User: The target is a 3-oxoacyl-[acyl-carrier protein] reductase from Amycolatopsis: MTRVAVIAGANDDVGPAAAVRLARGGFDVALIDTDLTGFEETARQIAQAGRQCVALEADCADSTSFESAVRAAGSELGSPAVLVTGVPLGVPAELSPSLEHHIGTVRRRLRSLFVCCRATTAHMARRKWGRIINVGLATGTGDGEWRDAQTVLSGLIGFTRTLAVELAAFGITANYIAPQACATNPRPRLSPAGDSAEPYSAGVAHVAEFLVDDRARAITGQGTYVAGWSRPPRGLDRQQLQTSNGKWDSHVSH
The starting design is a 66-residue minibinder: MRRRRFEEEREEIEREYREANKEYRRARKKRGGGNDPDSAELVNILLDLLWLRFEIMVFDFILAFF

Predicted starting complex, target first:
Amino acid sequence: MTRVAVIAGANDDVGPAAAVRLARGGFDVALIDTDLTGFEETARQIAQAGRQCVALEADCADSTSFESAVRAAGSELGSPAVLVTGVPLGVPAELSPSLEHHIGTVRRRLRSLFVCCRATTAHMARRKWGRIINVGLATGTGDGEWRDAQTVLSGLIGFTRTLAVELAAFGITANYIAPQACATNPRPRLSPAGDSAEPYSAGVAHVAEFLVDDRARAITGQGTYVAGWSRPPRGLDRQQLQTSNGKWDSHVSH
Amino acid sequence: MRRRRFEEEREEIEREYREANKEYRRARKKRGGGNDPDSAELVNILLDLLWLRFEIMVFDFILAFF
């Protein structure tokens, strides 16, 4: 029986890259996101691998919306065996002017992890096989510092580790992937040309392929830090960020 | 004022957590009996409990800034 991978909340480069790699490994793929731009090219590559895919619009932080999308994917492809989530780690400082707005953004980002897991994990438990891969989406770290990347990442790590402990009895592993720039202990720097030449999404896709292998069943609760460049989050363009980028003190709220 | 509002919300969630934890423990104990919830139901109860525990930890992190 063909296994189905749900890829949620990662319709930047990461979701499509993971989708194609998993399809080449024999998965049918459901892409679920609020923005399906670029799906046709991804679907073409998945079809070239001899697999099926669907793209479904849903808000990954809304349980009703996301559960409806998972049911539709189930009708087309089958019940999910793999969940890959994408969670933006940063918020541009100019878009988070108050502590309340900041807290609300962090909570919504972390809520999407719960919603996606809640909609999919029971299916994995029924088959006693599952893979959960929670991906922190890389954001720029230039002069307009991205607020709260470490807070969102810490929550993602903690949630993933708790899932790993609690779901192991059901044959489900849970792991995370994060940008190397977010690591709390410095790592040897890769060649600047190597780092700037390779996208983060390619490394994420390779790690996801490794983690969904049956032989990775003993790997759970772990994190892999991946280097590479990333585009800014959708909904913001570079020009807007430059024109609205204030001084450092614009990060201070009252 | 903002700290007190967060503390009250945290206390409410903690009460919900204690009730959900009791439900999980009862569901887990029934696993060996003839009326066990299936693995899917047990996992759903577990995930609801984990979300509440996670929210408590997020509030504790936030309150450390006050």
């Amino acid at each position: 029986m063909t296994r189905v991978a749900v890829i949620a909340g990662a319709n930047d480069d990461v979701g499509p890259a993971a989708a194609v790699r998993l399809a080449r490994g024999g998965f049918d793929v459901a892409l679920i996101d609020t923005d399906l731009t670029g799906f046709e090219e991804t679907a073409r590559q998945i079809a070239q691998a001899g697999r099926q895919c669907v793209a479904l619009e849903a808000d990954c932080a809304d349980s009703t919306s996301f559960e409806s999308a998972v049911r539709a994917a189930g009708s087309e492809l089958g019940s999910p065996a793999v969940l890959v989530t994408g969670v933006p780690l940063g918020v541009p400082a100019e878009l988070s002017p108050s502590l309340e707005h900041h807290i609300g953004t962090v909570r919504r980002r972390l809520r999407s992890l719960f919603v996606c897991c809640r909609a999919t994990t029971a299916h994995m438990a029924r088959r006693k096989w599952g893979r959960i891969i929670n991906v922190g989406l890389a954001t720029g770290t230039g002069d307009g510092e991205w607020r709260d990347a470490q807070t969102v990442l810490s929550g993602l790590i903690g949630f993933t580790r708790t899932l790993a402990v609690e779901l192991a009895a059901f044959g489900i592993t849970a792991n995370y992937i994060a940008p190397q720039a977010c690591a709390t202990n410095p790592r040897p720097r890769l060649s600047p040309a190597g780092d700037s030449a390779e996208p983060y999404s390619a490394g994420v896709a390779h790690v996801a392929e490794f983690l969904v292998d049956d032989r990775a069943r003993a790997i759970t609760g772990q994190g892999t830090y991946v280097a590479g460049w990333s585009r800014p989050p959708r909904g913001l363009d570079r020009q807007q960020l430059q024109t609205s980028n204030g001084k450092w003190d614009s990060h201070v709220s009252h | 004022m903002r700290r007190r509002r967060f503390e009250e919300e945290r206390e409410e969630i903690e009460r919900e957590y204690r009730e959900a934890n009791k439900e999980y423990r009862r569901a887990r104990k029934k696993r060996g009996g003839g009326n066990d919830p299936d693995s899917a139901e047990l996992v759903n109860i577990l995930l609801d409990l984990l979300w509440l525990r996670f929210e408590i930890m997020v509030f504790d992190f936030i309150l450390a800034f006050f």
How does it sit?

Reply: All structures and binding effects here are computed, not measured. The binder's second helix lies along a largely helical target surface, with V43, L47, L50, W51 and F54 forming a hydrophobic stripe. Alongside, N44 and D48 engage target R118, and E55 pairs with target R107. Throughout, residues numbered 99 or higher are the target's.

User: Categorise the predicted effect of F54M: affinity-enhancing, affinity-reducing or affinity-neutral.

Reply: Affinity-enhancing, as predicted. In the middle of the second helix, M54 keeps the ring's contacts with L110 and F159 but leaves G155, while L47 gains C117 and F159. A flexible side chain may let the helix settle better. This candidate becomes the reference, the best design so far.

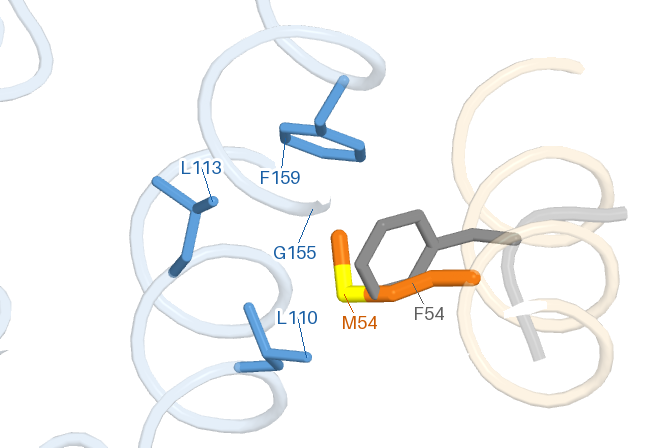
F54M near target L110, G155 and F159, with the old side chain gray, the new one orange and target residues blue. In every panel, a dashed line is a polar contact in that particular model; a bond that most other predictions lack is treated as absent in the text.

User: Is the N44D candidate predicted to be the better binder?

Reply: No, predicted far worse. N44 hydrogen-bonds to R118, whereas D44 finds no steady partner. Aspartate might seem suited to arginine, and the contacts don't explain so large a drop. The reference stays.

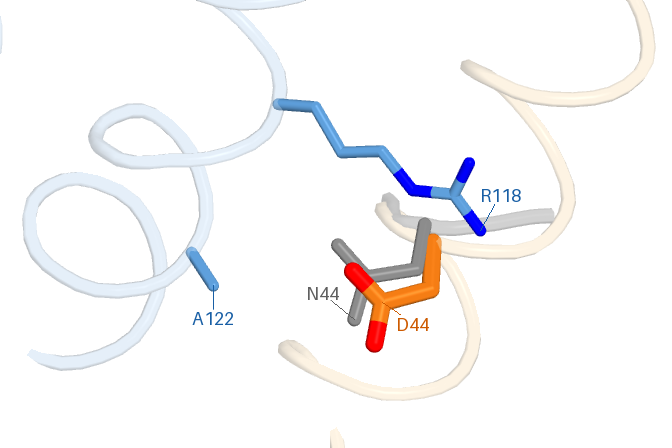
N44D beside target R118 and A122.

User: Would V58Q with F61W be a gain or a loss for binding?

Reply: A predicted gain. V58 only rests against R107, while Q58 also hydrogen-bonds to it and reaches L110. F61 touches just T151; the larger W61 hydrogen-bonds there and spreads over H102, I103 and V106. Either swap could be responsible, and both enter the reference.

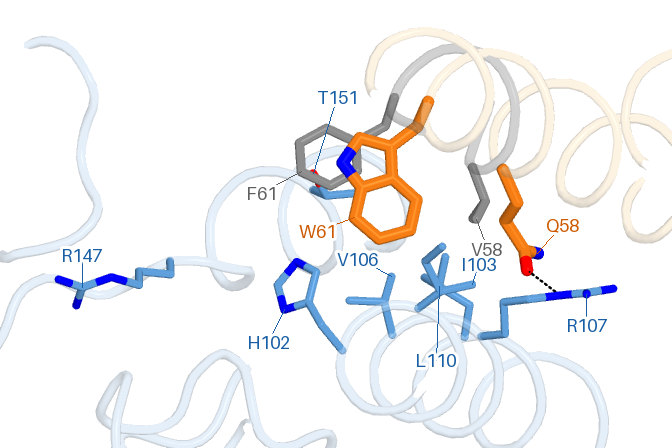
V58Q and F61W with target I103, V106, R107, L110 and T151.

User: Assess whether S39A damages binding.

Reply: It doesn't; predicted binding is stable. Near the start of the second helix, A39 keeps serine's contact with F170 and loses A125. The hydroxyl seems dispensable, but the reference is unchanged.

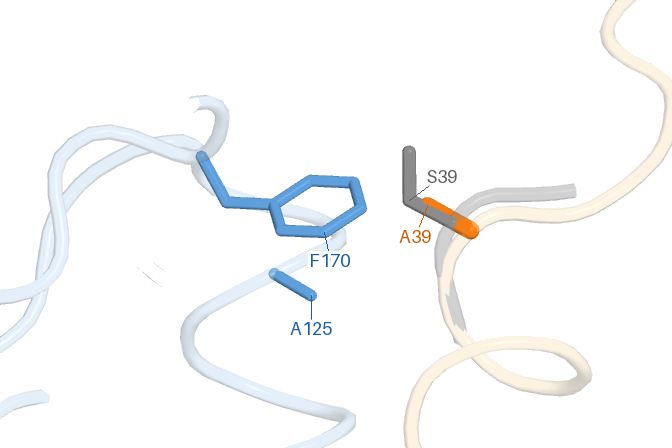
S39A next to target A125 and F170.

User: Does binding survive A40I, L47K, L50Y and F65Y intact?

Reply: No, it is predicted to weaken sharply, and the model cannot place the binder reliably. In the reference, A40 meets A122 and R126, F65 meets L99, and both leucines lie against F159 and L163. Burying lysine or crowding in tyrosine could be costly, but no swap can be singled out. All are dropped.

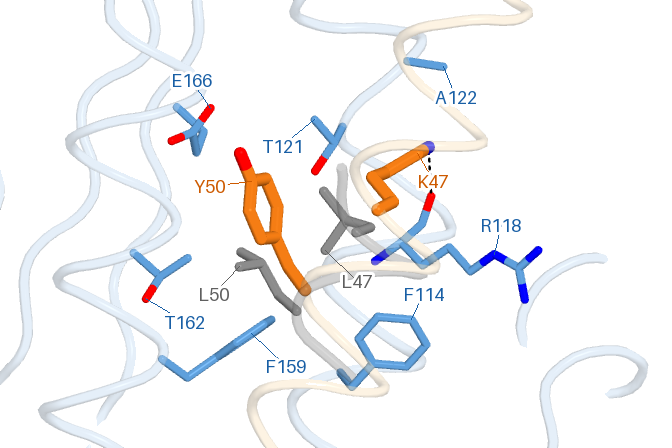
L47K and L50Y with target F114, R118, F159 and T162.

User: Is N44Q with M54W affinity-enhancing, reducing or neutral?

Reply: Strongly affinity-reducing, by prediction. Q44 still hydrogen-bonds to R118, but W54 trades L110 and F159 for G155 and G158, and L47 loses F114, C117 and L163. The bulky indole may pry the core apart, though this pair cannot establish that. Neither swap is kept.

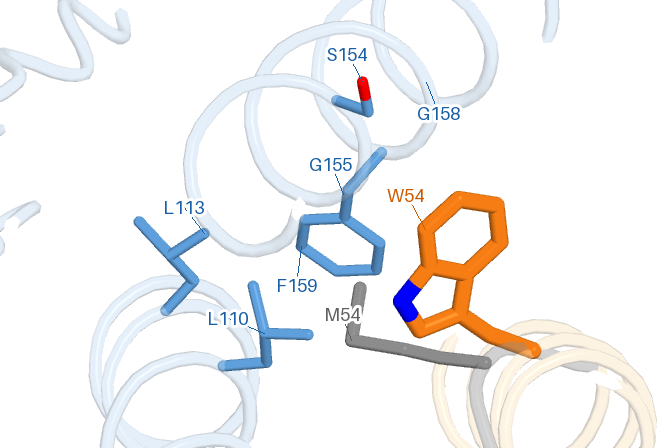
M54W among target L110, G155, G158 and F159.

User: Is the L47M candidate predicted to bind better?

Reply: No, predicted worse. M47 holds on to F114, C117, R118 and L163 but lets go of T121 and F159. This central site may prefer a branched side chain, and the reference keeps leucine.

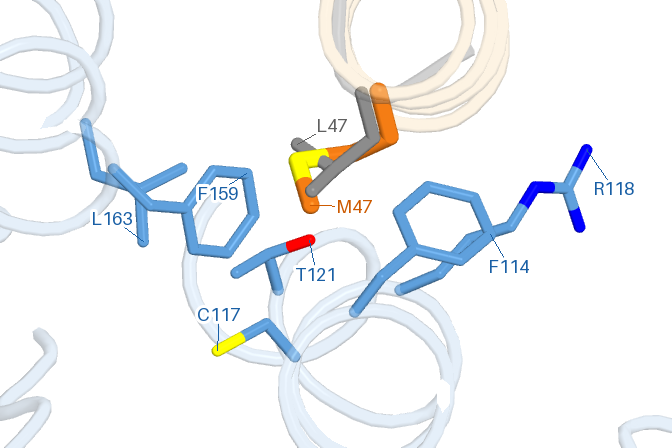
L47M with target F114, C117, T121 and F159.

User: Would S39A, L47V, L50I and F59L together be a gain or a loss?

Reply: A gain in predicted binding. V47 retains only F114 and R118, while I50 adds E166 to leucine's F159, T162 and L163. A39 stays on F170, and position 59 merely grazes R107 either way. Elsewhere, L42 reaches F170 and E9 pairs with R107.

The smaller valine may let the helix reseat, which suggests that lost contacts alone don't explain L47M. No swap earns individual credit, and all four join the reference.

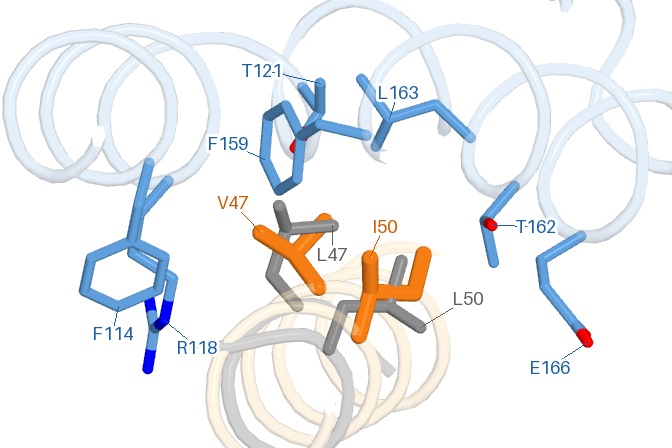
L47V and L50I against target F114, R118, F159 and E166.

User: Assess whether I50Y damages binding.

Reply: It does; predicted binding suffers badly. Y50 hydrogen-bonds to T162 and the G158 backbone, but leaves L163 and E166. The binder shifts, pulling A40 off A122 and R126. The ring is probably too large for isoleucine's place, so I50 stays.

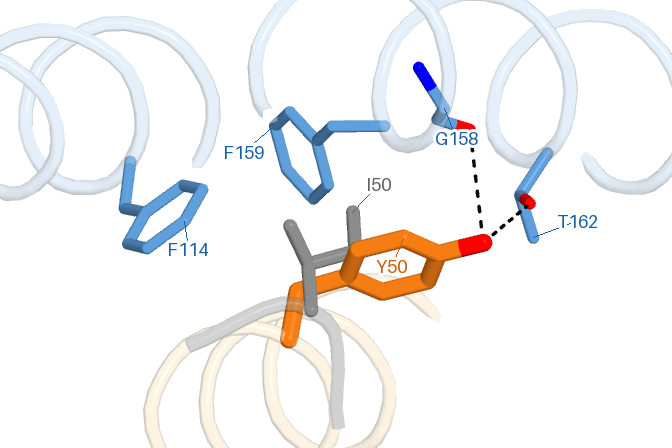
I50Y with target F114, G158, F159 and T162, the old binder overlaid on the new pose.

User: Does binding survive R2L and D36A intact?

Reply: Yes, intact in the prediction. Neither original residue has a steady target contact. L2 just brushes E100, and A36, in the loop between the helices, remains free. Neither is carried forward.

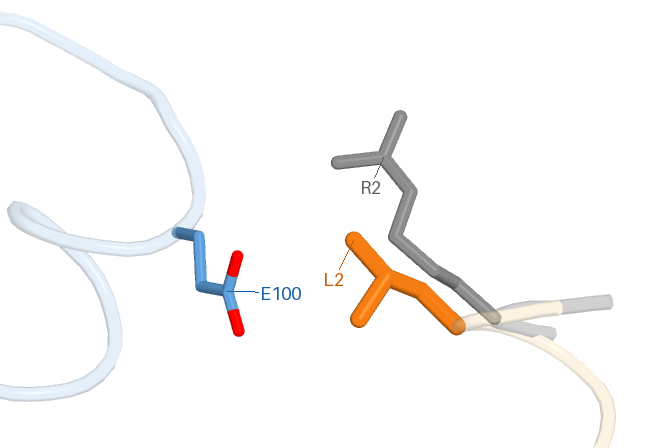
R2L near target E100.

User: How would you categorise A39H, A40V, Q58A and F66Y together?

Reply: As predicted to reduce affinity. H39 adds A125, but V40 loses R126, A58 gives up glutamine's contact with L110, and V43 leaves L167. Y66 sits on L99 as phenylalanine does. The lost packing may be the cause, though the swaps aren't separated. The reference stands.

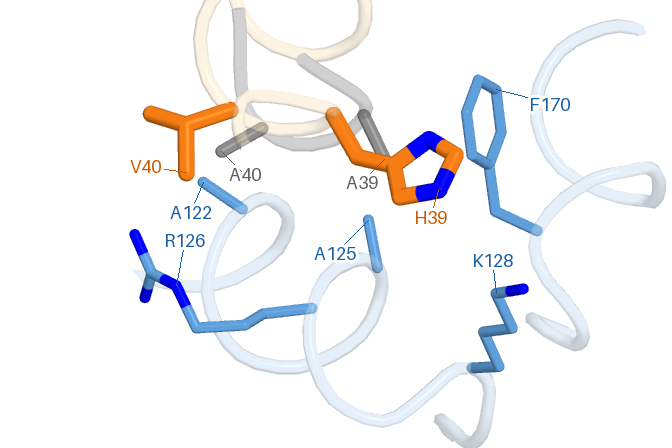
A39H and A40V with target A122, A125, R126 and F170.

User: Is the L46K candidate predicted to be the better binder?

Reply: No, predicted comparable. K46 preserves leucine's packing against L167 and F170 and adds a salt bridge and backbone hydrogen bond with E166, while L42 loses F170. The cost of taking charges out of water may offset the new bonds. L46 stays.

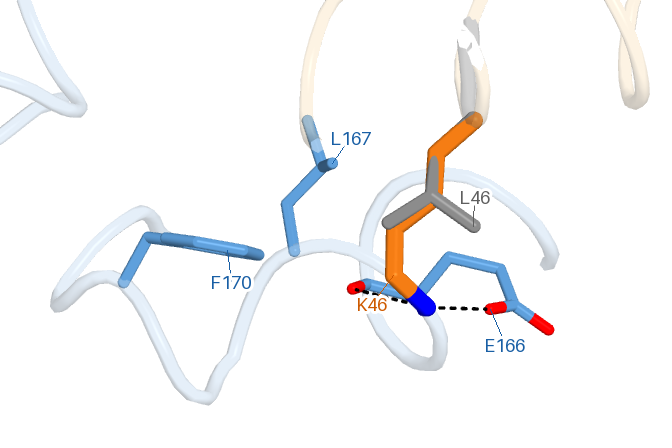
L46K with target E166, L167 and F170.

User: Would E14R be a gain or a loss?

Reply: Neither one, by prediction. This first-helix position makes no lasting target contact with either charge, and the reference keeps glutamate.

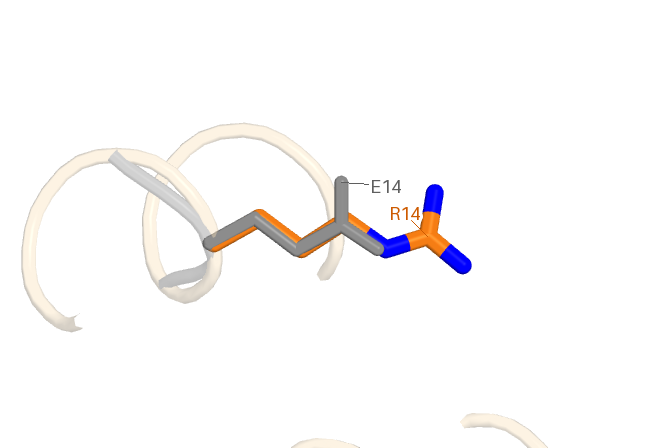
E14R, with no target residue close enough to draw.

User: Assess whether R31Y with L46K damages binding.

Reply: It doesn't; binding is predicted to hold steady. Position 31, in the first helix, stays clear of the target. K46 again pairs with E166, this time losing L167, and the candidate is not adopted.

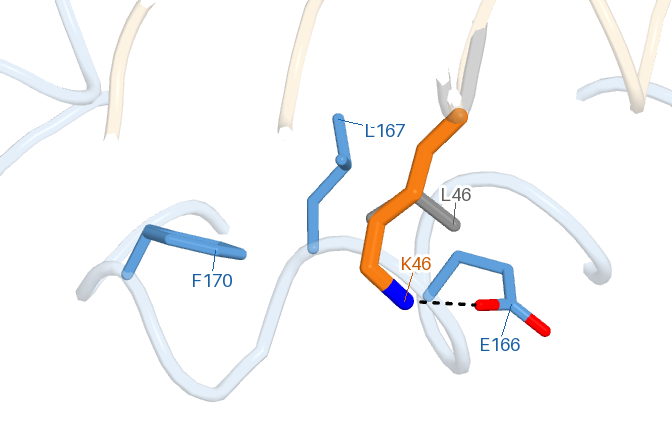
L46K alongside target E166, L167 and F170.

User: Does binding survive N44Q alone?

Reply: Yes, it is predicted to stay intact. Q44 exchanges the R118 hydrogen bond for contact with A122, so that bond seems dispensable. This points toward aspartate's charge as the trouble in N44D, and toward M54W in the earlier pair, although the reference has changed since. N44 stays.

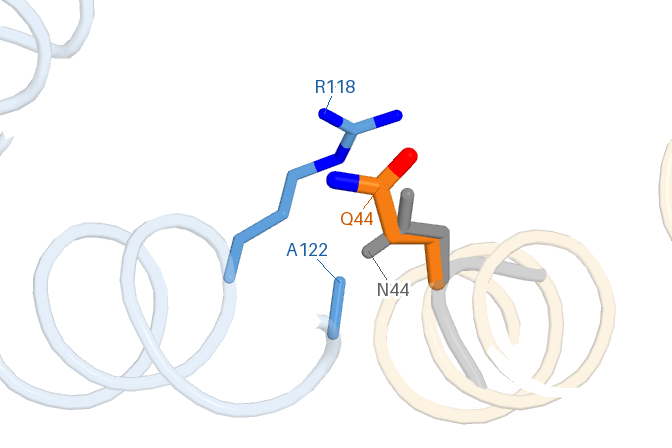
N44Q beside target R118 and A122.

User: Categorise A39S with F65L.

Reply: Affinity-neutral, as modelled. Position 39 touches F170 either way, and near the binder's C-terminus, L65 moves from phenylalanine's partner L99 to I103. One hydrophobic contact replaces another, and the reference holds.

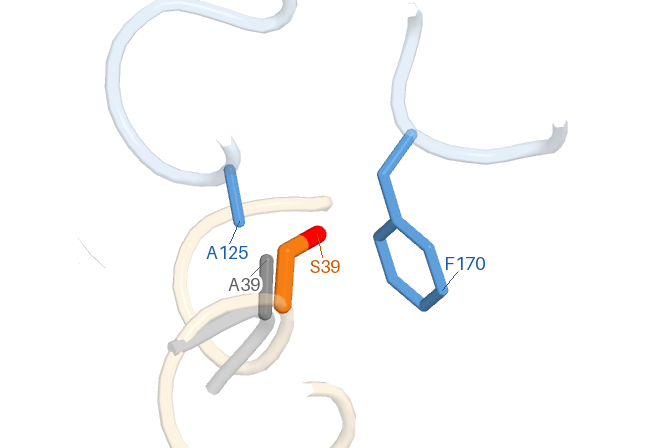
A39S by target A125 and F170.

User: Is the F65M candidate predicted to bind better?

Reply: No, predicted about the same. M65 keeps L99 and adds I103, while I62 loses R107. This position seems to accept various hydrophobic shapes, and F65 remains.

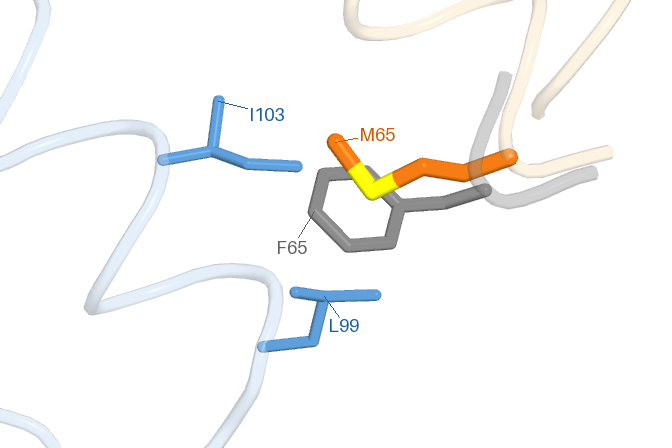
F65M with target L99 and I103.

User: Which design is best overall?

Reply: The reference carrying S39A, L47V, L50I, F54M, V58Q, F59L and F61W. It has a confidently modelled interface and is predicted to bind far better than the start: MRRRRFEEEREEIEREYREANKEYRRARKKRGGGNDPDAAELVNILVDLIWLRMEIMQLDWILAFF

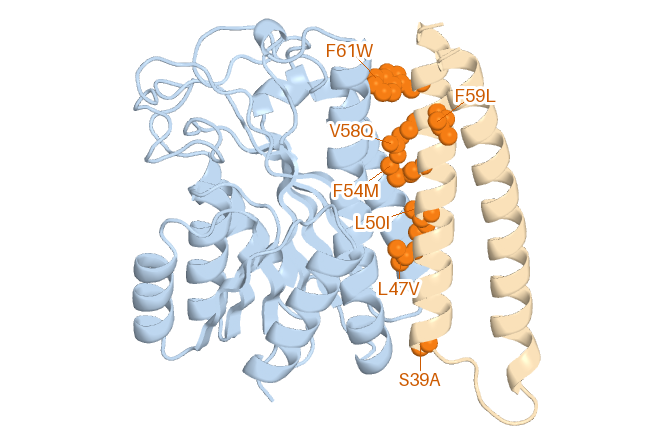
The final complex, with the target pale blue, the binder pale orange and side chains that differ from the start as orange spheres.

User: What does this target want from a binder?

Reply: The predictions favor a helix with a hydrophobic stripe of carefully sized side chains. At its centre, they favor branched aliphatics at 47 and 50 against target F114 and F159, and flexible methionine at 54, with W51 covering L110, R111 and F114. At one end, small A40 faces A122, while V43 and L46 meet L167 and F170. At the other, Q58 and W61, favored as a pair, cover L110, I103, V106 and T151, and hydrophobic residues at 65 and 66 meet L99.

Along the edge, acidic D48 pairs with target R118, and E9 and E55 with R107, though none is varied here. Position 44 takes either neutral amide.

The predictions argue against aspartate at 44, methionine at 47, tyrosine at 50 and probably tryptophan at 54. New hydrogen bonds or salt bridges alone promise no predicted gain, and snug packing appears to matter more.